# Designing a minibinder against an Enterococcus protein

The target is a dienelactone hydrolase domain-containing protein from Enterococcus.

Target sequence: MILISTAIVILHEIYGINDFMLDQIKYYEQRGFTVYCPNLLKRASFSYQEAEQAYEYYYAHYSEIKNFTFNYIEKISQLHETVYLLGFSVGGTLAWLCSDELECTGVIACYGSRIRDHLQIMPKFRTLLLFSQEPAFSIEKTVKSLEGKQNTTVRLFTAKHGFLDSYSANYHPETAKAAQQEIICFLNETFE

Starting binder sequence: MSRRRRRRERLIELFEELDDLEDEIVEILSELEEDEDDEELKAELERAAKAFENVMEQIRRIS

Structure prediction before any mutation:
């Protein structure tokens, strides 16, 4: 009765559930995962033209979004034996924040730039951090600080924030393909 | 575009329905931990699990 399939919980960006999220849901559903993508905003999604409003809304509700996310993951972990978190941007940072507090099988965080503010986290389970270049700070310093962190694999790509998103101006097809391959390999790895 | 927007809105609704069902199932499981032989709780669990599977099927069909 409890689902035995592998679950992926997708944690969206500041925009909410948009076309990029729909493509991500479809991608993993087609590959046999049970996919969850909760609406963390509790409102209609923002367009990319509304980035400032989306950022202001997200930040203004951050405590509520974080608490909901933690409770949601805990709930899903009671329903599935195998649960992965897949977060993008601010959702990547949320996935990282969950990695040492919640029971899940693994965490994948894509360009979670604010992970740099939470370097003390010691992930309990396998964690894959995929970083892009970031204009506002030294991503190389963040990557170096994460070297040797338990359960953590870090990959830095020569591409802009959002490079996985084919609806973004920052999309980079070759780098997106390489990063996607890292994610698939991570999901398929067997551990002892 | 209108079709993709309607599909997006429907998926959001379905995930909200799942959230409610998830809450219900977890609560029933917790109650069953304290009273393992409660036949009413077992029947409620079966109904909630069936509803959950139905919502998951709908998500698979439109995603």
């Amino acid at each position: 009765m409890i689902l035995i399939s592998t679950a992926i919980v997708i944690l969206h960006e500041i925009y909410g559930i948009n076309d990029f999220m729909l493509d991500q849901i479809k991608y993993y559903e087609q590959r046999g995962f049970t996919v969850y993508c909760p609406n963390l905003l509790k409102r209609a999604s923002f367009s990319y033209q509304e980035a400032e409003q989306a950022y202001e809304y997200y930040y203004a509700h951050y405590s509520e979004i974080k608490n909901f996310t933690f409770n949601y993951i805990e709930k899903i972990s009671q329903l599935h034996e195998t649960v992965y978190l897949l977060g993008f941007s601010v959702g990547g940072t949320l996935a990282w924040l969950c990695s040492d507090e919640l029971e899940c099988t693994g965490v994948i965080a894509c360009y979670g730039s604010r992970i740099r503010d939470h370097l003390q986290i010691m992930p309990k389970f396998r964690t894959l951090l995929l970083f892009s270049q970031e204009p506002a700070f030294s991503i190389e310093k963040t990557v170096k600080s994460l070297e040797g962190k338990q359960n953590t694999t870090v990959r830095l790509f020569t591409a802009k924030h959002g490079f996985l998103d084919s609806y973004s101006a920052n999309y980079h097809p070759e780098t997106a393909k390489a990063a996607q391959q890292e994610i698939i390999c991570f999901l398929n790895e067997t551990f002892e | 575009m209108s079709r993709r927007r309607r599909r997006r809105e429907r998926l959001i609704e379905l995930f909200e329905e799942l959230d409610d069902l998830e809450d219900e199932i977890v609560e029933i499981l917790s109650e069953l931990e304290e009273d393992e032989d409660d036949e009413e709780l077992k029947a409620e669990l079966e109904r909630a699990a069936k509803a959950f599977e139905n919502v998951m099927e709908q998500i698979r069909r439109i995603s």

All structures and binding effects here are computed rather than measured, and may be mistaken.

## Design 1: M56Y

Here's the takeaway for M56Y: predicted binding deteriorates sharply. Met56, on binder helix 2, rests against target Thr34. With tyrosine the binder cannot be placed reliably, perhaps because a rigid ring fits poorly where a flexible chain sat. The starting binder remains the parent sequence.

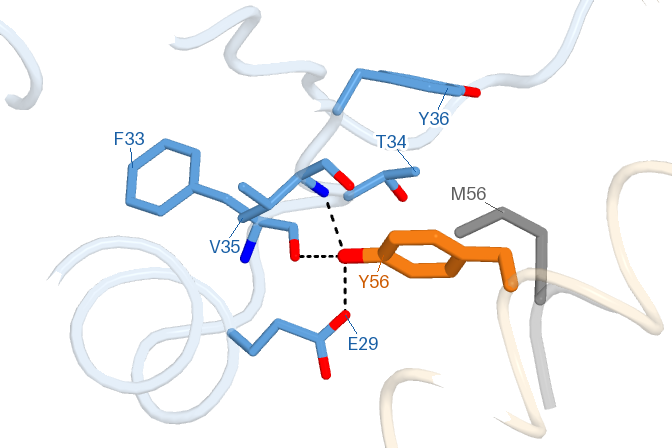
M56Y near target Thr34 and Tyr36, with the old side chain gray, the new one orange and target residues blue. Throughout, dashed lines are the polar contacts of just the one model drawn; only those that persist from model to model count as bonds in the text.

## Design 2: D19K

Judged against the parent sequence, the D19K variant's modelled hold is far looser. Asp19, on binder helix 1, touches target Tyr72 and forms a salt bridge and backbone hydrogen bond with target Lys75. Lysine probably turns that attraction into repulsion, and no dependable complex emerges.

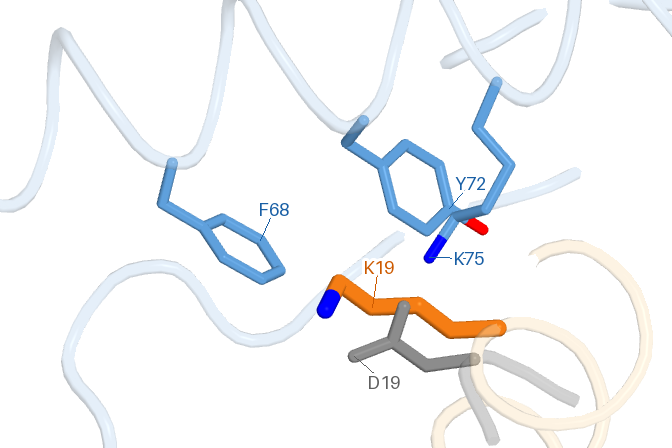
D19K overlaid on the parent's pose, beside target Tyr72 and Lys75.

## Design 3: D23E, I25A and I59R

Predicted binding after D23E, I25A and I59R is weaker. In the parent, Asp23 pairs with target Lys75, Ile25 meets target Leu79, and Ile59 grazes target Glu29. The variant's placement is uncertain, and no single mutation can be blamed.

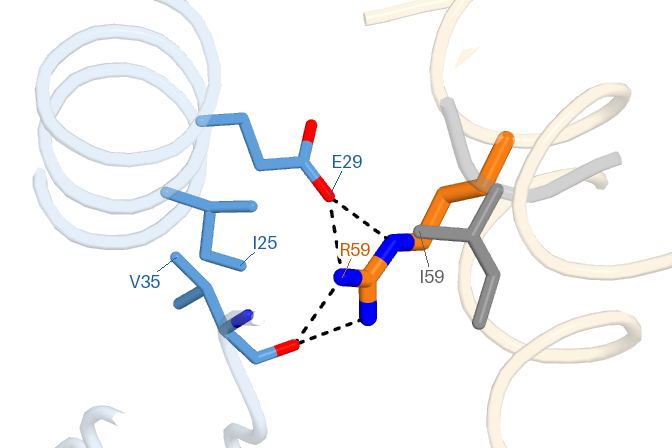
I59R near target Ile25, Glu29 and Val35.

## Design 4: E16Q, F52M and S63E

The E16Q, F52M and S63E variant loses much of its computed affinity. Binder Glu16 and Ser63 only skim the target, whereas Phe52 lies against target Leu3 and Tyr36. Losing the ring is a plausible cause, though the mutations are confounded and their contacts unresolved.

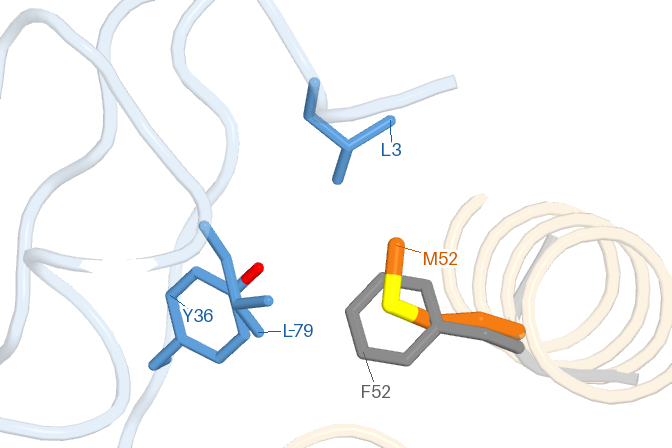
F52M overlaid on the parent's pose, beside target Leu3 and Tyr36.

## Design 5: F52A

F52A likely makes a far poorer binder than the parent sequence, by prediction. This time the helix 2 ring is removed alone, and no clear binding mode remains. Alanine is presumably too short to reach target Leu3 and Tyr36.

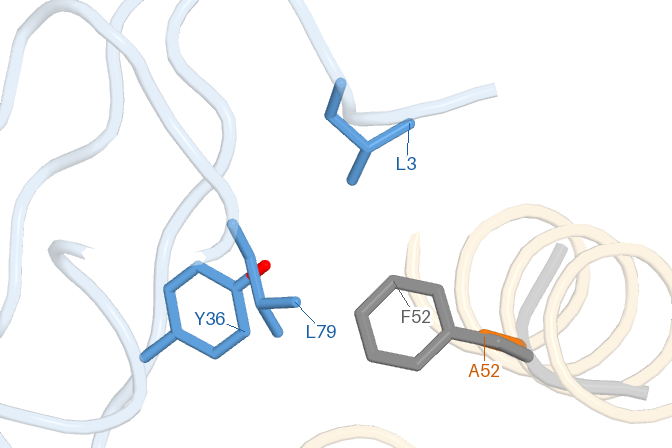
F52A overlaid on the parent's pose, beside target Leu3 and Tyr36.

## Design 6: V26A, L29G and S63A

The takeaway for V26A, L29G and S63A: modelled binding deteriorates greatly. Binder Val26 covers target Gln78 and Leu79, Leu29 meets target Met1, and Ser63 is peripheral. The variant has no settled position. Lost hydrophobic surface and glycine's tendency to loosen helices may both contribute.

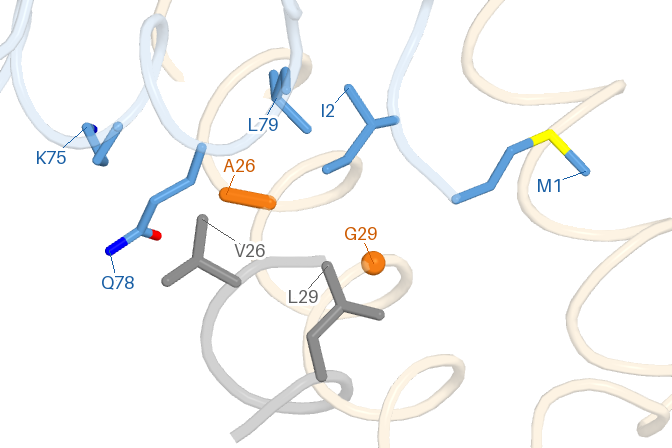
V26A and L29G near target Met1, Gln78 and Leu79.

## Design 7: L18Q

Against the parent sequence, the L18Q variant's predicted hold is looser. Leu18, on binder helix 1, leans on target Tyr36. Glutamine's contacts are uncertain, but its polar amide probably suits that ring less well.

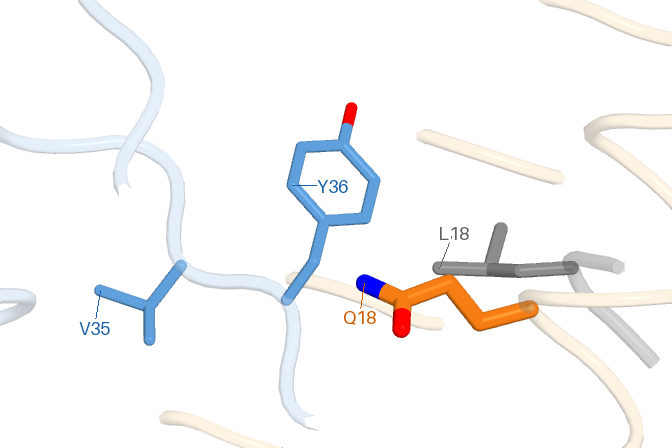
L18Q near target Val35 and Tyr36.

## Design 8: D19A

Computed binding after D19A is much weaker. Alanine cannot form the salt bridge to target Lys75, and the complex is poorly defined. Since both removing and reversing the charge are costly, the binder's carboxylate itself appears valuable.

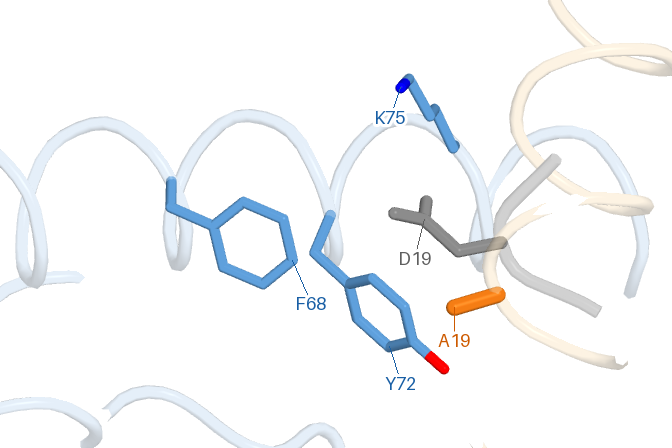
D19A near target Phe68, Tyr72 and Lys75.

## Design 9: I25M

The I25M variant loses predicted affinity. Binder Ile25 contacts target Leu79, and methionine keeps that contact while also reaching target Ile2. The contacts do not explain the loss: touching more residues need not mean binding better.

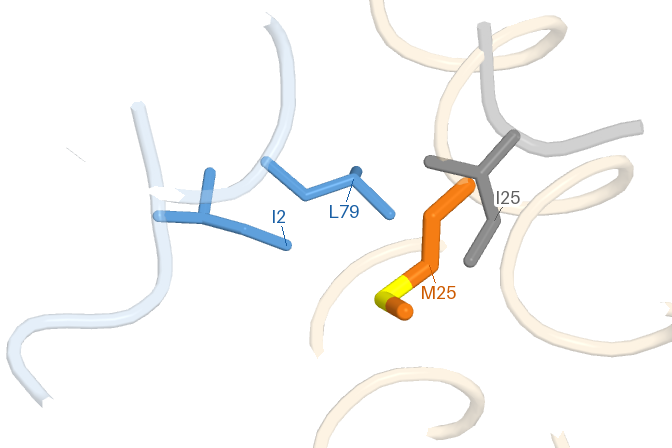
I25M near target Ile2 and Leu79.

## Design 10: I12L

I12L is expected to give a poorer binder than the parent sequence. Ile12, on binder helix 1, sits against target Ile17, while the leucine variant cannot be confidently positioned. These side chains are isomers, so shape probably matters here.

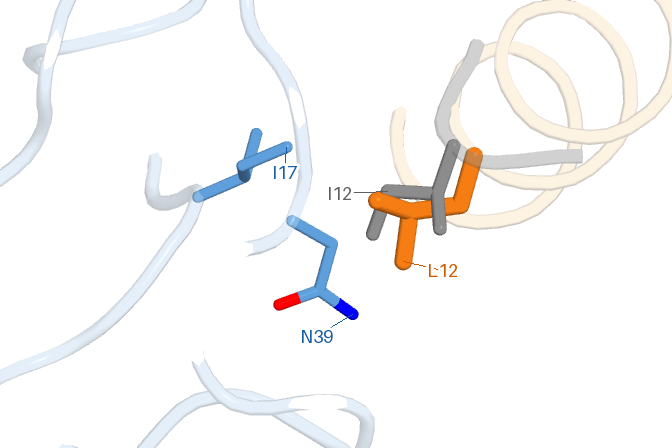
I12L near target Ile17 and Asn39.

## Design 11: F15A, E22D and R60K

The takeaway for F15A, E22D and R60K: predicted binding deteriorates severely. Binder Phe15 contacts target Ile25, Tyr36 and Cys37. Binder Glu22 nestles among target Tyr36, Ile76 and Leu79, hydrogen bonding to Tyr72 and pairing with Lys75. Binder Arg60 hardly reaches the target.

Shortening two central side chains may explain why no credible complex forms, but their effects cannot be separated. The parent sequence is still the starting binder.

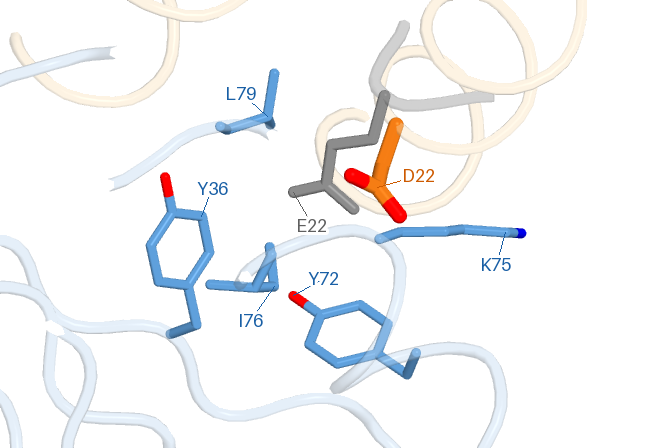
E22D near target Tyr36, Tyr72 and Lys75.

## Design 12: A49Q

Judged against the parent sequence, the A49Q variant's modelled hold is firmer. Ala49, on binder helix 2, has no consistent partner, whereas glutamine reaches target Met1. Its length seems to extend the interface. A49Q is carried forward.

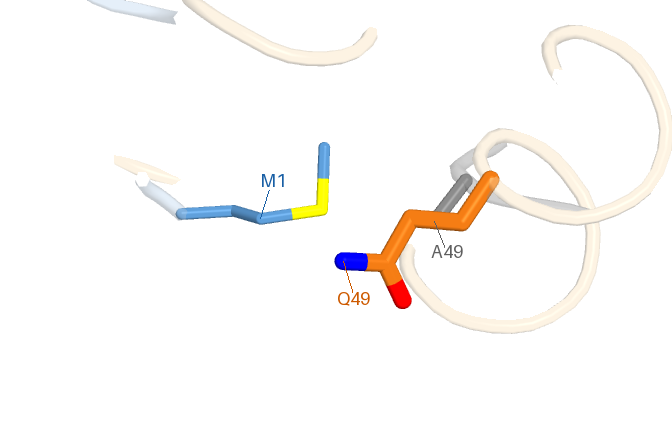
A49Q beside target Met1.

## Design 13: R8V

Predicted binding after R8V is much stronger. Arg8, on binder helix 1, touches target Asn18 and Leu22 and forms a salt bridge with target Asp19. Valine gives up the bridge and settles against target Ile17 and Asn18.

Binder Leu11, Ile12 and Ile62 also gain contacts with target Ile17, Asn39 and Leu22, respectively. A compact hydrophobic residue may let the surfaces fit more closely. R8V joins the parent sequence.

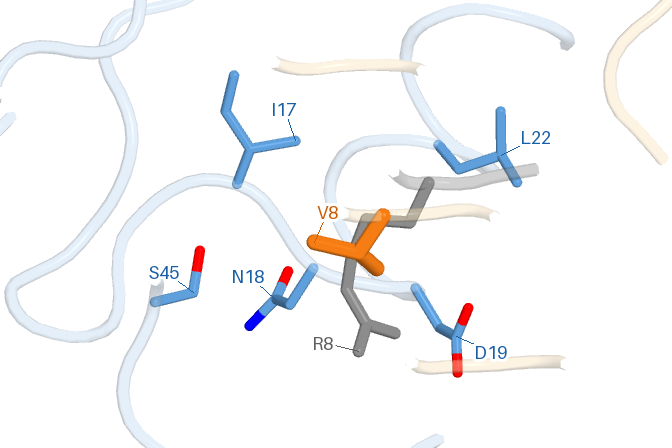
R8V near target Ile17, Asn18 and Asp19.

## Design 14: R4N

The R4N variant loses a great deal of computed affinity. Arg4, early in binder helix 1, forms a salt bridge with target Asp19. Short, neutral asparagine leaves the binder's position in doubt, perhaps because it removes that aspartate's remaining charged partner.

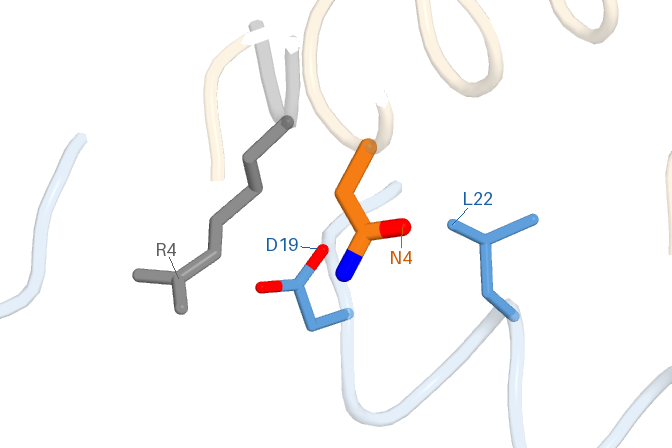
R4N near target Asp19 and Leu22.

## Design 15: E22W

E22W is predicted to make a far poorer binder than the parent sequence. Tryptophan lacks the carboxylate with which binder Glu22 engages target Tyr72 and Lys75, and probably crowds the site. No trustworthy arrangement results.

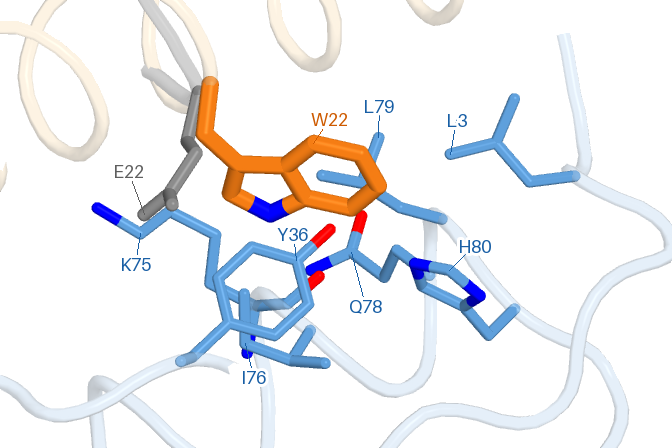
E22W overlaid on the parent's pose, near target Tyr36, Lys75 and Leu79.

## Design 16: I62H

Here's the takeaway for I62H: modelled binding deteriorates markedly. Ile62, ending binder helix 2, contacts target Leu22 and makes a backbone hydrogen bond to target Lys26. The more polar histidine only brushes that leucine, suggesting a poor hydrophobic match. Binder Ser63 gains contacts with target Ile25 and Lys26, but binder Leu11 loses target Ile17.

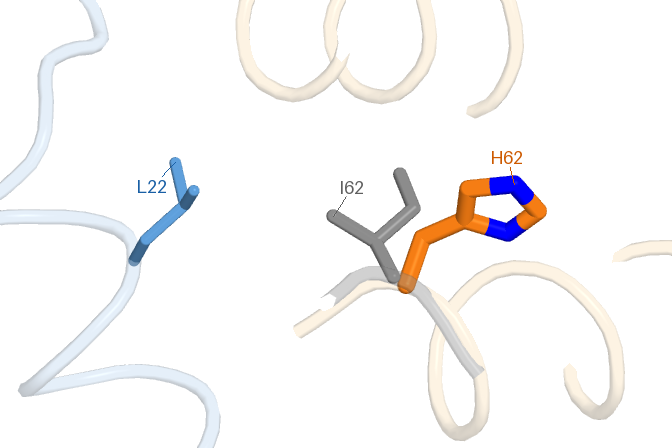
I62H beside target Leu22.

## Design 17: E22Y

Against the parent sequence, the E22Y variant's predicted hold is far looser. Tyrosine still touches target Lys75 and Leu79 and hydrogen bonds to Gln78, but loses the salt bridge and the contacts with target Tyr36, Tyr72 and Ile76.

The binder shifts: its Arg4 gains polar contacts, while its Asp19 and Val26 lose interactions. As with tryptophan, the ring seems too bulky. The parent sequence keeps Glu22.

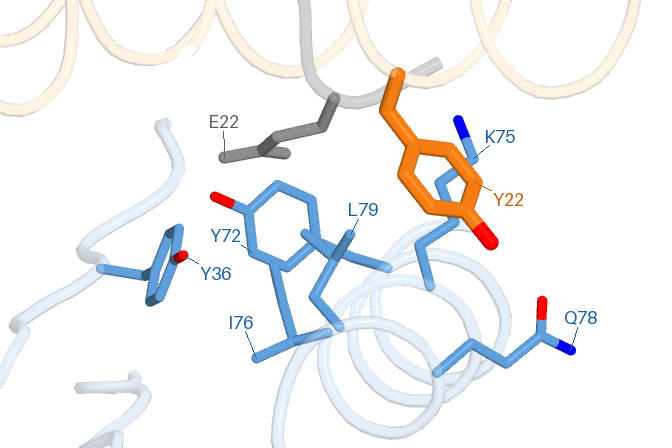
E22Y near target Lys75, Gln78 and Leu79.

## Design 18: E22V, I25L and S63V

Predicted binding after E22V, I25L and S63V is stronger. Binder Val22 gives up glutamate's polar bonds and tyrosine contacts but stays against target Lys75, Ile76 and Leu79. Binder Leu25 keeps target Leu79 and adds Ile2. At the binder's tip, where serine grazed target Lys26, Val63 engages target Leu22, Ile25 and Lys26.

Elsewhere, binder Asp19 switches its salt bridge from target Lys75 to Lys42, binder Glu16 hydrogen bonds to target Asn39, and binder Ile62 leaves target Leu22. Added hydrophobic contact may outweigh the losses, but no mutation can be credited alone. All three are kept.

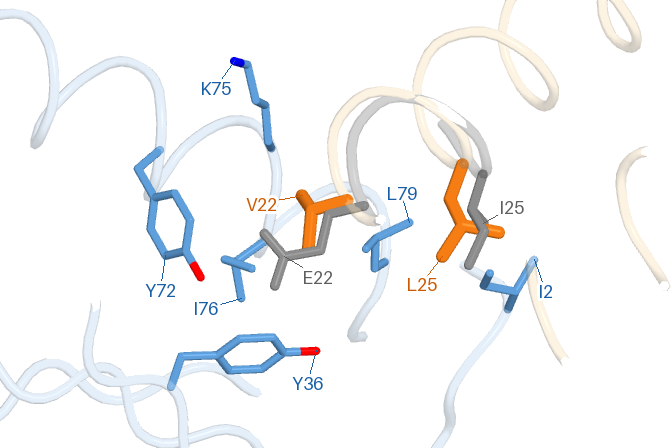
E22V and I25L near target Ile2, Lys75, Ile76 and Leu79.

## The final design: R8V, E22V, I25L, A49Q and S63V

Design 18 is the best overall, with a confidently modelled interface and far stronger predicted binding than the start.

Final binder sequence: MSRRRRRVERLIELFEELDDLVDELVEILSELEEDEDDEELKAELERAQKAFENVMEQIRRIV

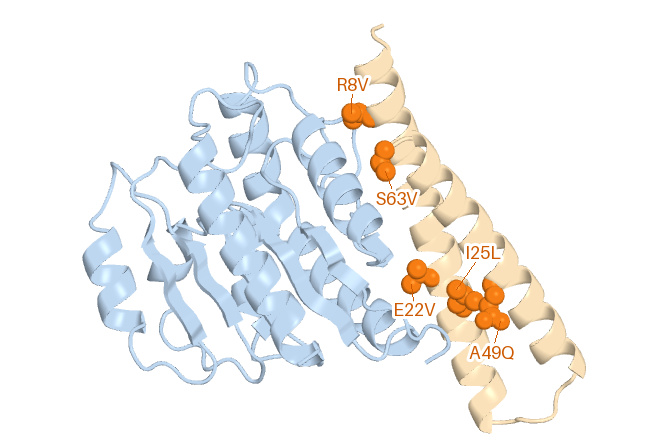
The final complex, with the target pale blue, the binder pale orange and side chains that differ from the start as orange spheres.

## What this target wants from a binder

The predictions favor a hydrophobic face flanked by matched charges. Binder Phe15, Leu18 and Phe52 gather around target Tyr36, while binder Val22, Leu25 and Val26 cover target Leu79. Near target Ile17, they favor compact, branched side chains, the binder's Val8 and Ile12. At the edges they favor binder Gln49 and Ile62, with Val63 supported only in combination.

The favored charges are arginine at binder position 4, facing target Asp19, and aspartate at binder position 19, near target Lys42 and Lys75. In the binder, the predictions argue against aromatic rings at 22, tyrosine at 56, alanine at 52, leucine at 12, methionine at 25, and polar replacements at 18 or 62.